# Fitting a minibinder to a Petrotogaceae methyltransferase

The binder covers a stretch of helices and loops on a Petrotogaceae methyltransferase, where aliphatic and aromatic side chains mingle with serines and a few charged residues. It is a 64-residue minibinder that meets this surface with two helices joined by a loop.

Target sequence: MKNYVSDKKDYLLNNLDLKGNENILDLTFGLGSEALLIASQLTDGKLIGLEGAFPIYFVVKESINYYPYKIKWLKEAAKKIEIKNANYKRFIRKQKDKSYDIIYCDPMFENPVFESSALNPLRRFAVYETLEAIDIEEMKRVAKDKVIIKAHVKDSIWDKYKFDKIDGSKNSGVFYGVIYLK

Starting binder: MKEISKEEFEKAFAKYLENLRELYKKLEGKEKLSLKEMRKYLKERDEIFFKFMKEIEKIAEKNS

Backbone model:
Amino acid sequence: MKNYVSDKKDYLLNNLDLKGNENILDLTFGLGSEALLIASQLTDGKLIGLEGAFPIYFVVKESINYYPYKIKWLKEAAKKIEIKNANYKRFIRKQKDKSYDIIYCDPMFENPVFESSALNPLRRFAVYETLEAIDIEEMKRVAKDKVIIKAHVKDSIWDKYKFDKIDGSKNSGVFYGVIYLK
Amino acid sequence: MKEISKEEFEKAFAKYLENLRELYKKLEGKEKLSLKEMRKYLKERDEIFFKFMKEIEKIAEKNS
Repeated sequence: MKNYVSDKKDYLLNNLDLKGNENILDLTFGLGSEALLIASQLTDGKLIGLEGAFPIYFVVKESINYYPYKIKWLKEAAKKIEIKNANYKRFIRKQKDKSYDIIYCDPMFENPVFESSALNPLRRFAVYETLEAIDIEEMKRVAKDKVIIKAHVKDSIWDKYKFDKIDGSKNSGVFYGVIYLK
Repeated sequence: MKEISKEEFEKAFAKYLENLRELYKKLEGKEKLSLKEMRKYLKERDEIFFKFMKEIEKIAEKNS
């Protein structure tokens, strides 16, 4: 059987460039799948994840550690995660300068997902707020190393804000904007 | 807003947790996963969550 090594890179992990000891703040935890992937790359680092929608927060918090995971890497990744029910704009304004190594944000903007979410009972909890300049400035203040912002290729943030690097997949339309603080 | 009883929620949530357990049983015994494999299983985890949320929404509509 032919072993095809995928040459496709993981854009999130490549741009994070993790050493393993990072203190990471994920402003938009959601279901936690990206946070689990990130935490799986940590050795003695940790991740704090914020989810503003209480029903999503509750279900994810109650399920992420509720049953023992039998998979070593997943179980160890979950142990490195702390989940908080918090509005990320308010939370970050309370954080001290340079208190996290990396800030990660996947902000929600108006997109087809929200337009098609009429059948989703969590639609009322969805954040329609756009990322604002002050939010980015607070992320830059709190991060020691870098800020990473995920958005669709068509998102207006690429025109509104300056990033040191914009990297992503044209096929998926998912891009990462990186701001280096060092 | 449609309501769901505590009992209805707990039943759907127990099914959700069972589906999560079944997903992770598929990974038992694997010492290493590629990043592609990790993303695949995490995507399946998300799909199980979305299925749970659709069930909650269906129950809430039925109760109207």

All structures and outcomes here are model predictions, so experiments might show something different. Each trial edits the parent, meaning the best design so far, and is compared with it.

## Along the two binder helices

Q: Does Leu17Ile compromise recognition of the target?

A: Yes, predicted recognition is compromised, and the parent stays. In binder helix 1, leucine lies against target Ser63 and Tyr66, whereas isoleucine keeps only Tyr66. Branching nearer the backbone may fit this spot less well.

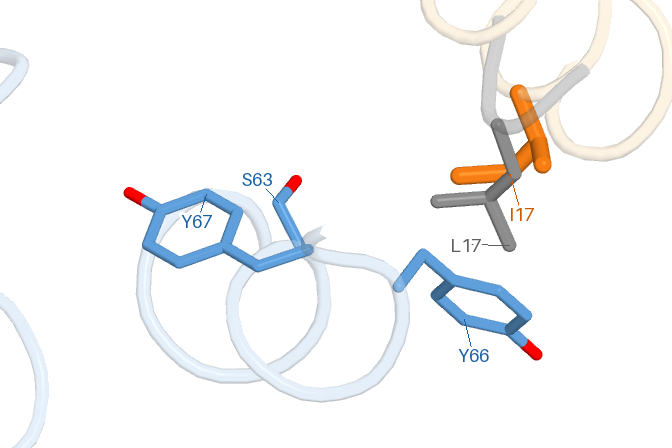
Leu17Ile, with the old side chain gray, the new one orange, and target Ser63, Tyr66 and Tyr67 blue. Here and below, any dashes link polar atoms that lie close in one sampled model; the text goes by what most predictions agree on, which may be fewer bonds.

Q: How does the Met53Phe variant compare with the parent in affinity?

A: It is predicted to outperform the parent, and replaces it. In binder helix 2, methionine only grazes target Pro121 and Leu122. Phenylalanine nestles among target Pro55, Ile56, Val59, Leu122 and Phe125, suggesting that its broad ring fills a hydrophobic pocket left underused before.

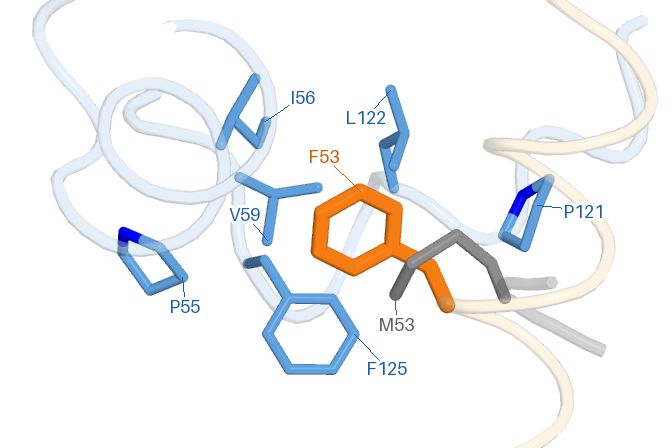
Met53Phe with target Pro55, Ile56, Val59, Leu122 and Phe125.

Q: Is Tyr41Phe an upgrade over the parent for binding?

A: Yes, it is a predicted upgrade and is carried forward. Tyrosine contacts target Trp73 and Leu74, while phenylalanine keeps only Leu74. Shedding a hydroxyl may suit these nonpolar neighbours, but the contacts alone do not explain the gain.

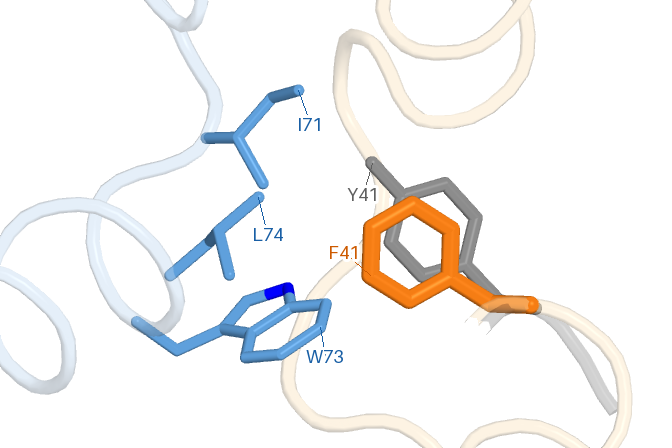
Tyr41Phe beside target Ile71, Trp73 and Leu74.

## Around the binder's loop

Q: Does Leu35Ile bring about stronger binding than the parent's?

A: No; modelled binding roughly matches the parent's, so the edit is dropped. Early in helix 2, leucine touches target Asp10, and isoleucine also reaches target Leu13 and Leu37. The added hydrophobic contact brings no evident benefit.

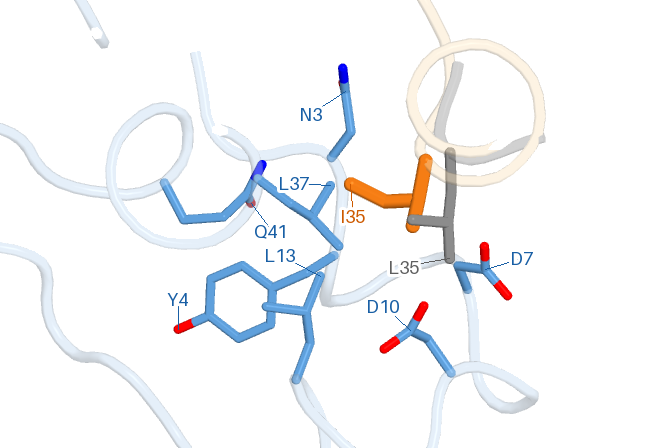
Leu35Ile near target Asp10, Leu13 and Leu37.

Q: True or false: Lys32Thr would cost the binder some binding.

A: False; predicted binding is retained, though without a gain the parent stays. The loop lysine brushes target Asn3 and Trp73, and threonine brushes target Tyr4. Neither appears to contribute much.

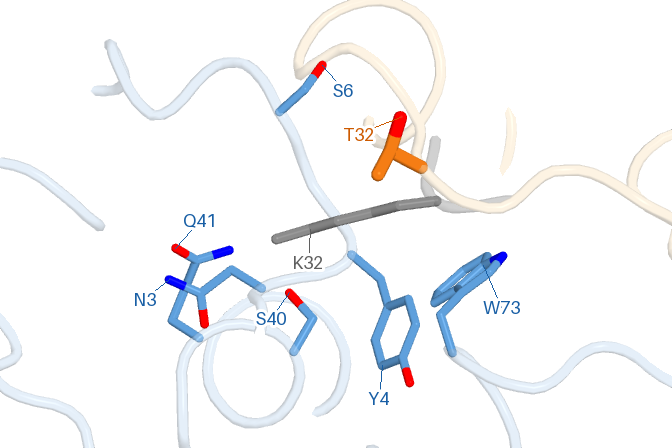
Lys32Thr near target Asn3, Tyr4 and Trp73.

## The helical faces and their charged edges

Q: Characterise the binding outcome of Ala60Glu.

A: Computed binding is essentially unchanged, and alanine stays. Alanine has no lasting target contact, while glutamate forms a salt bridge with target Arg124. The cost of pulling both charges away from water may offset their attraction.

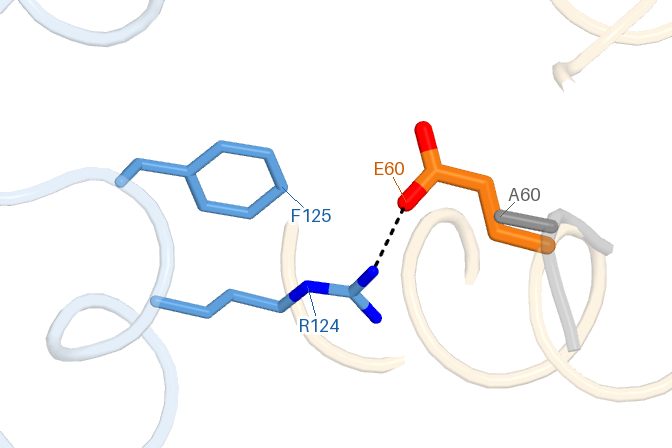
Ala60Glu with target Arg124 and Phe125.

Q: Does Phe52Leu compromise recognition of the target?

A: No, predicted recognition is about the same, and the parent is kept. Both side chains rest against target Val59, so a smaller hydrophobic group seems sufficient here.

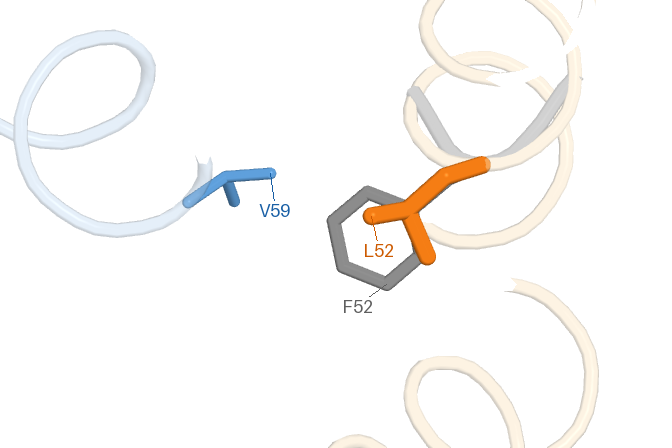
Phe52Leu beside target Val59.

Q: How does a variant with Phe9Tyr, Tyr24Phe and Arg39Glu compare with the parent in affinity?

A: Its predicted affinity falls short, and the edits are discarded. Binder position 9 keeps its contact with target Phe58. Position 24 trades target Tyr66 for Pro68 while holding Tyr67, Ile71 and Leu74. Binder Arg39 touches target Leu37 and forms a salt bridge with Asp10; glutamate loses both and sets a negative charge near that aspartate. Repulsion is a plausible cause, although no edit is tested alone.

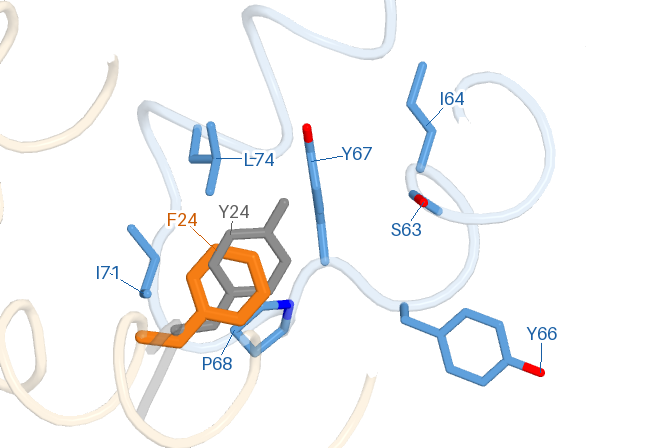
Tyr24Phe among target Tyr66, Tyr67, Pro68, Ile71 and Leu74.

Q: Is Glu57Asp an upgrade over the parent for binding?

A: No, the prediction is a sideways move, so glutamate stays. Both acids lie against target Arg124 and form a salt bridge with it, so the shorter side chain apparently reaches far enough.

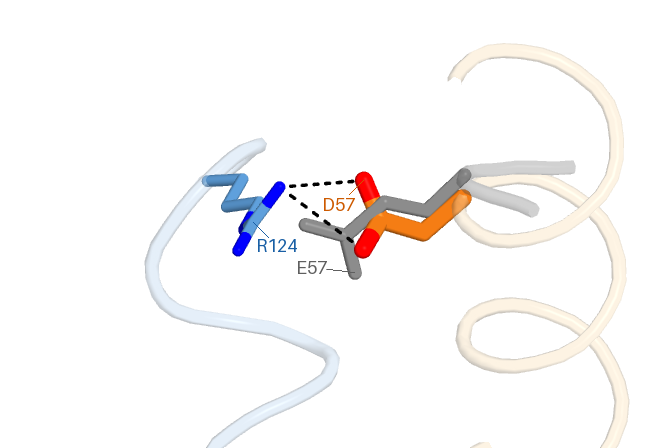
Glu57Asp beside target Arg124.

Q: Do Leu20Ile, Phe52Glu and Glu57Arg together bring about stronger binding?

A: No, predicted binding weakens greatly, and the parent stands. Binder position 20 exchanges faint contact with target Ser63 and Tyr66 for faint contact with Tyr67. Glutamate at 52 loses target Val59, and arginine at 57 gives up the salt bridge to target Arg124 and leans on Phe125 instead. The binder also shifts on the target. Losing both hydrophobic contact and charge pairing probably matters, but their shares cannot be separated.

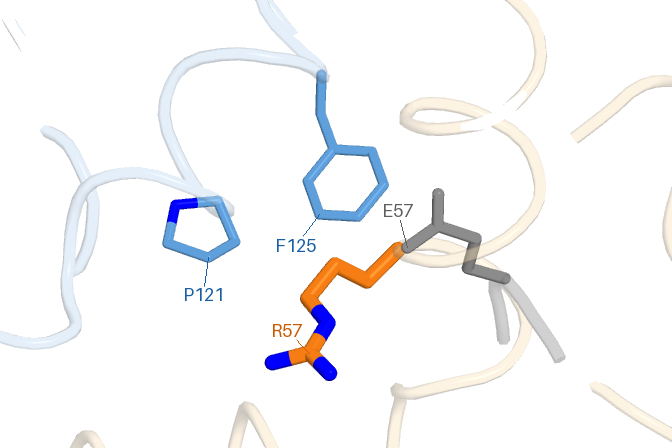
Glu57Arg near target Pro121 and Phe125, with the old binder laid onto the new pose.

Q: True or false: Leu20Phe would cost the binder some binding.

A: False; modelled binding holds level, and the edit is not adopted. Leucine only skims target Ser63 and Tyr66, while phenylalanine settles against Ser63. Meanwhile binder Tyr16 loses its contact with target Val59 and its hydrogen bond to Ser63, so gains and losses may cancel.

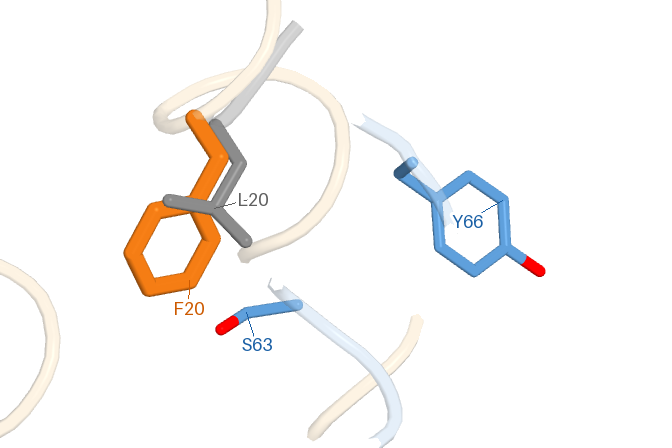
Leu20Phe with target Ser63 and Tyr66.

Q: Characterise the binding outcome of Lys43Ala.

A: Predicted binding is much the same, and lysine stays. Neither residue makes steady contact with the target, which probably explains why this helix 2 position can lose its charge and length.

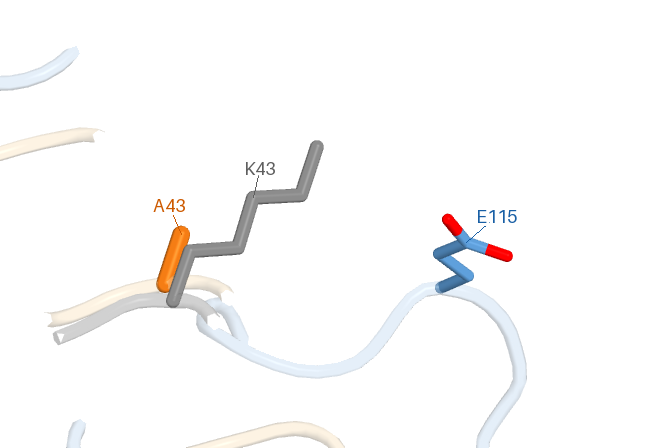
Lys43Ala shown with target Glu115.

## Facing target Leu31 to Leu37 and nearby surfaces

Q: Do Leu42Ala, Phe53Trp and Glu57Asp together compromise recognition?

A: Yes, predicted recognition is severely compromised, and the parent stays. Binder Leu42 sits against target Ser33, Leu36 and Leu37, whereas alanine scarcely reaches Ser33. Tryptophan at 53 remains in the pocket but exchanges target Ile56 for Pro121. Aspartate at 57 keeps the salt bridge to target Arg124 and is neutral by itself. Suspicion therefore falls on a gap at 42, extra bulk at 53, or both.

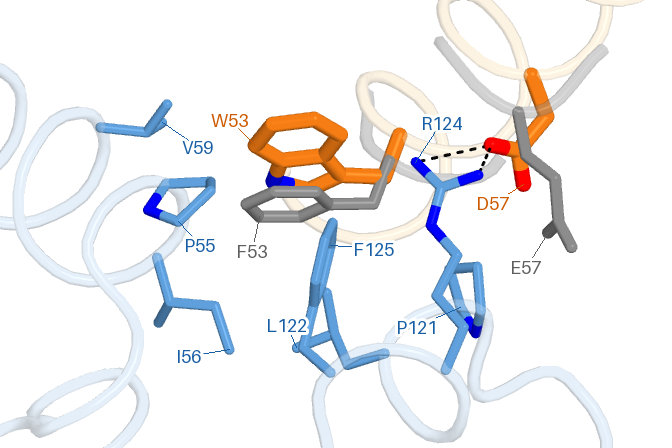
Phe53Trp and Glu57Asp with target Pro55, Ile56, Val59, Pro121, Leu122, Arg124 and Phe125.

Q: How does a variant with Tyr16Leu, Met38Phe and Phe49Tyr compare with the parent in affinity?

A: It outperforms the parent in predicted affinity, and all three edits are carried forward. Binder Met38 contacts target Leu37 and Trp73, and phenylalanine adds Leu36, Ser40 and Leu74. Leucine at 16 only grazes target Val59 and Ser63, losing tyrosine's hydrogen bond to that serine. Tyrosine at 49 now hydrogen-bonds to target Ser63 and reaches Val59, while keeping Leu31 and Val60. Fuller packing and a relocated hydrogen bond may both help, but the credit belongs to the set.

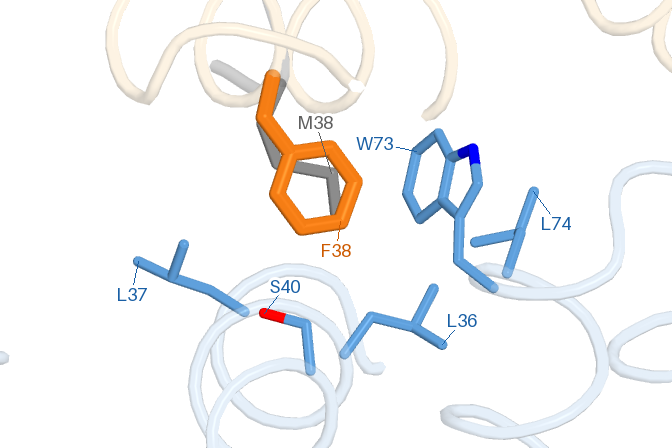
Met38Phe among target Leu36, Leu37, Ser40, Trp73 and Leu74.

Q: Is Arg45Glu an upgrade over the parent for binding?

A: No, it is a predicted downgrade, so arginine stays. Arginine hydrogen-bonds to target Ser33 and the Leu31 backbone, and lies along Leu36. Glutamate holds no steady contact, probably because it is shorter and its carboxylate cannot donate hydrogen bonds.

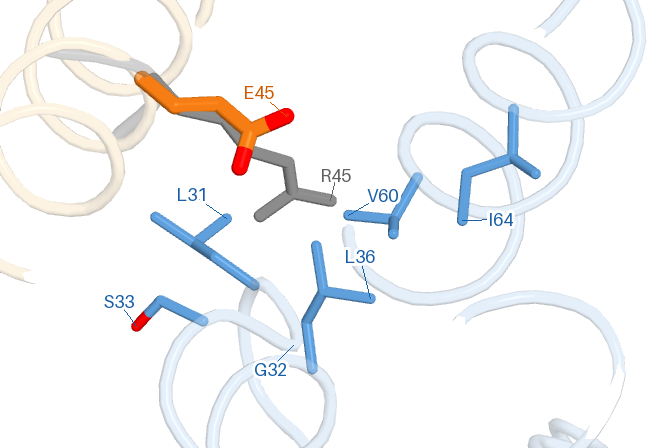
Arg45Glu with target Leu31, Gly32, Ser33 and Leu36.

## The whole interface

The best design carries Tyr16Leu, Met38Phe, Tyr41Phe, Phe49Tyr and Met53Phe. It is predicted to bind far better than the starting binder, and its interface is modelled with confidence.

Final binder: MKEISKEEFEKAFAKLLENLRELYKKLEGKEKLSLKEFRKFLKERDEIYFKFFKEIEKIAEKNS

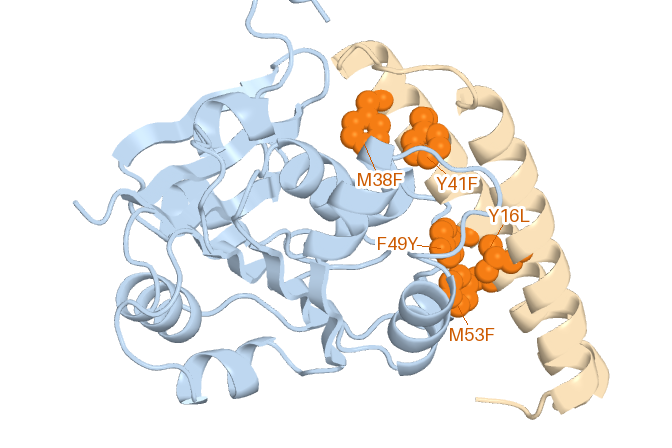
The final complex, with the target pale blue, the binder pale orange, and side chains that differ from the start as orange spheres.

The predictions favor a well-filled hydrophobic face on binder helix 2. The clearest evidence is for phenylalanine at 53, in the pocket around target Ile56 and Phe125, and at 41, beside target Leu74. Phenylalanine at 38 and a tyrosine at 49 that hydrogen-bonds to target Ser63 are favored together with leucine at 16.

They also favor keeping binder Leu17 near target Tyr66, and binder Arg45 as a hydrogen-bond donor. Less directly, combined edits support leucine at 42, a hydrophobic residue at 52, arginine at 39 opposite target Asp10, and either acid at 57 opposite target Arg124.

The predictions argue against isoleucine at 17 and glutamate at 45 and, more tentatively, against reversing those paired charges, shrinking position 42, charging 52 or enlarging 53 to tryptophan. Extra contacts at binder positions 35 and 60 bring no clear predicted gain.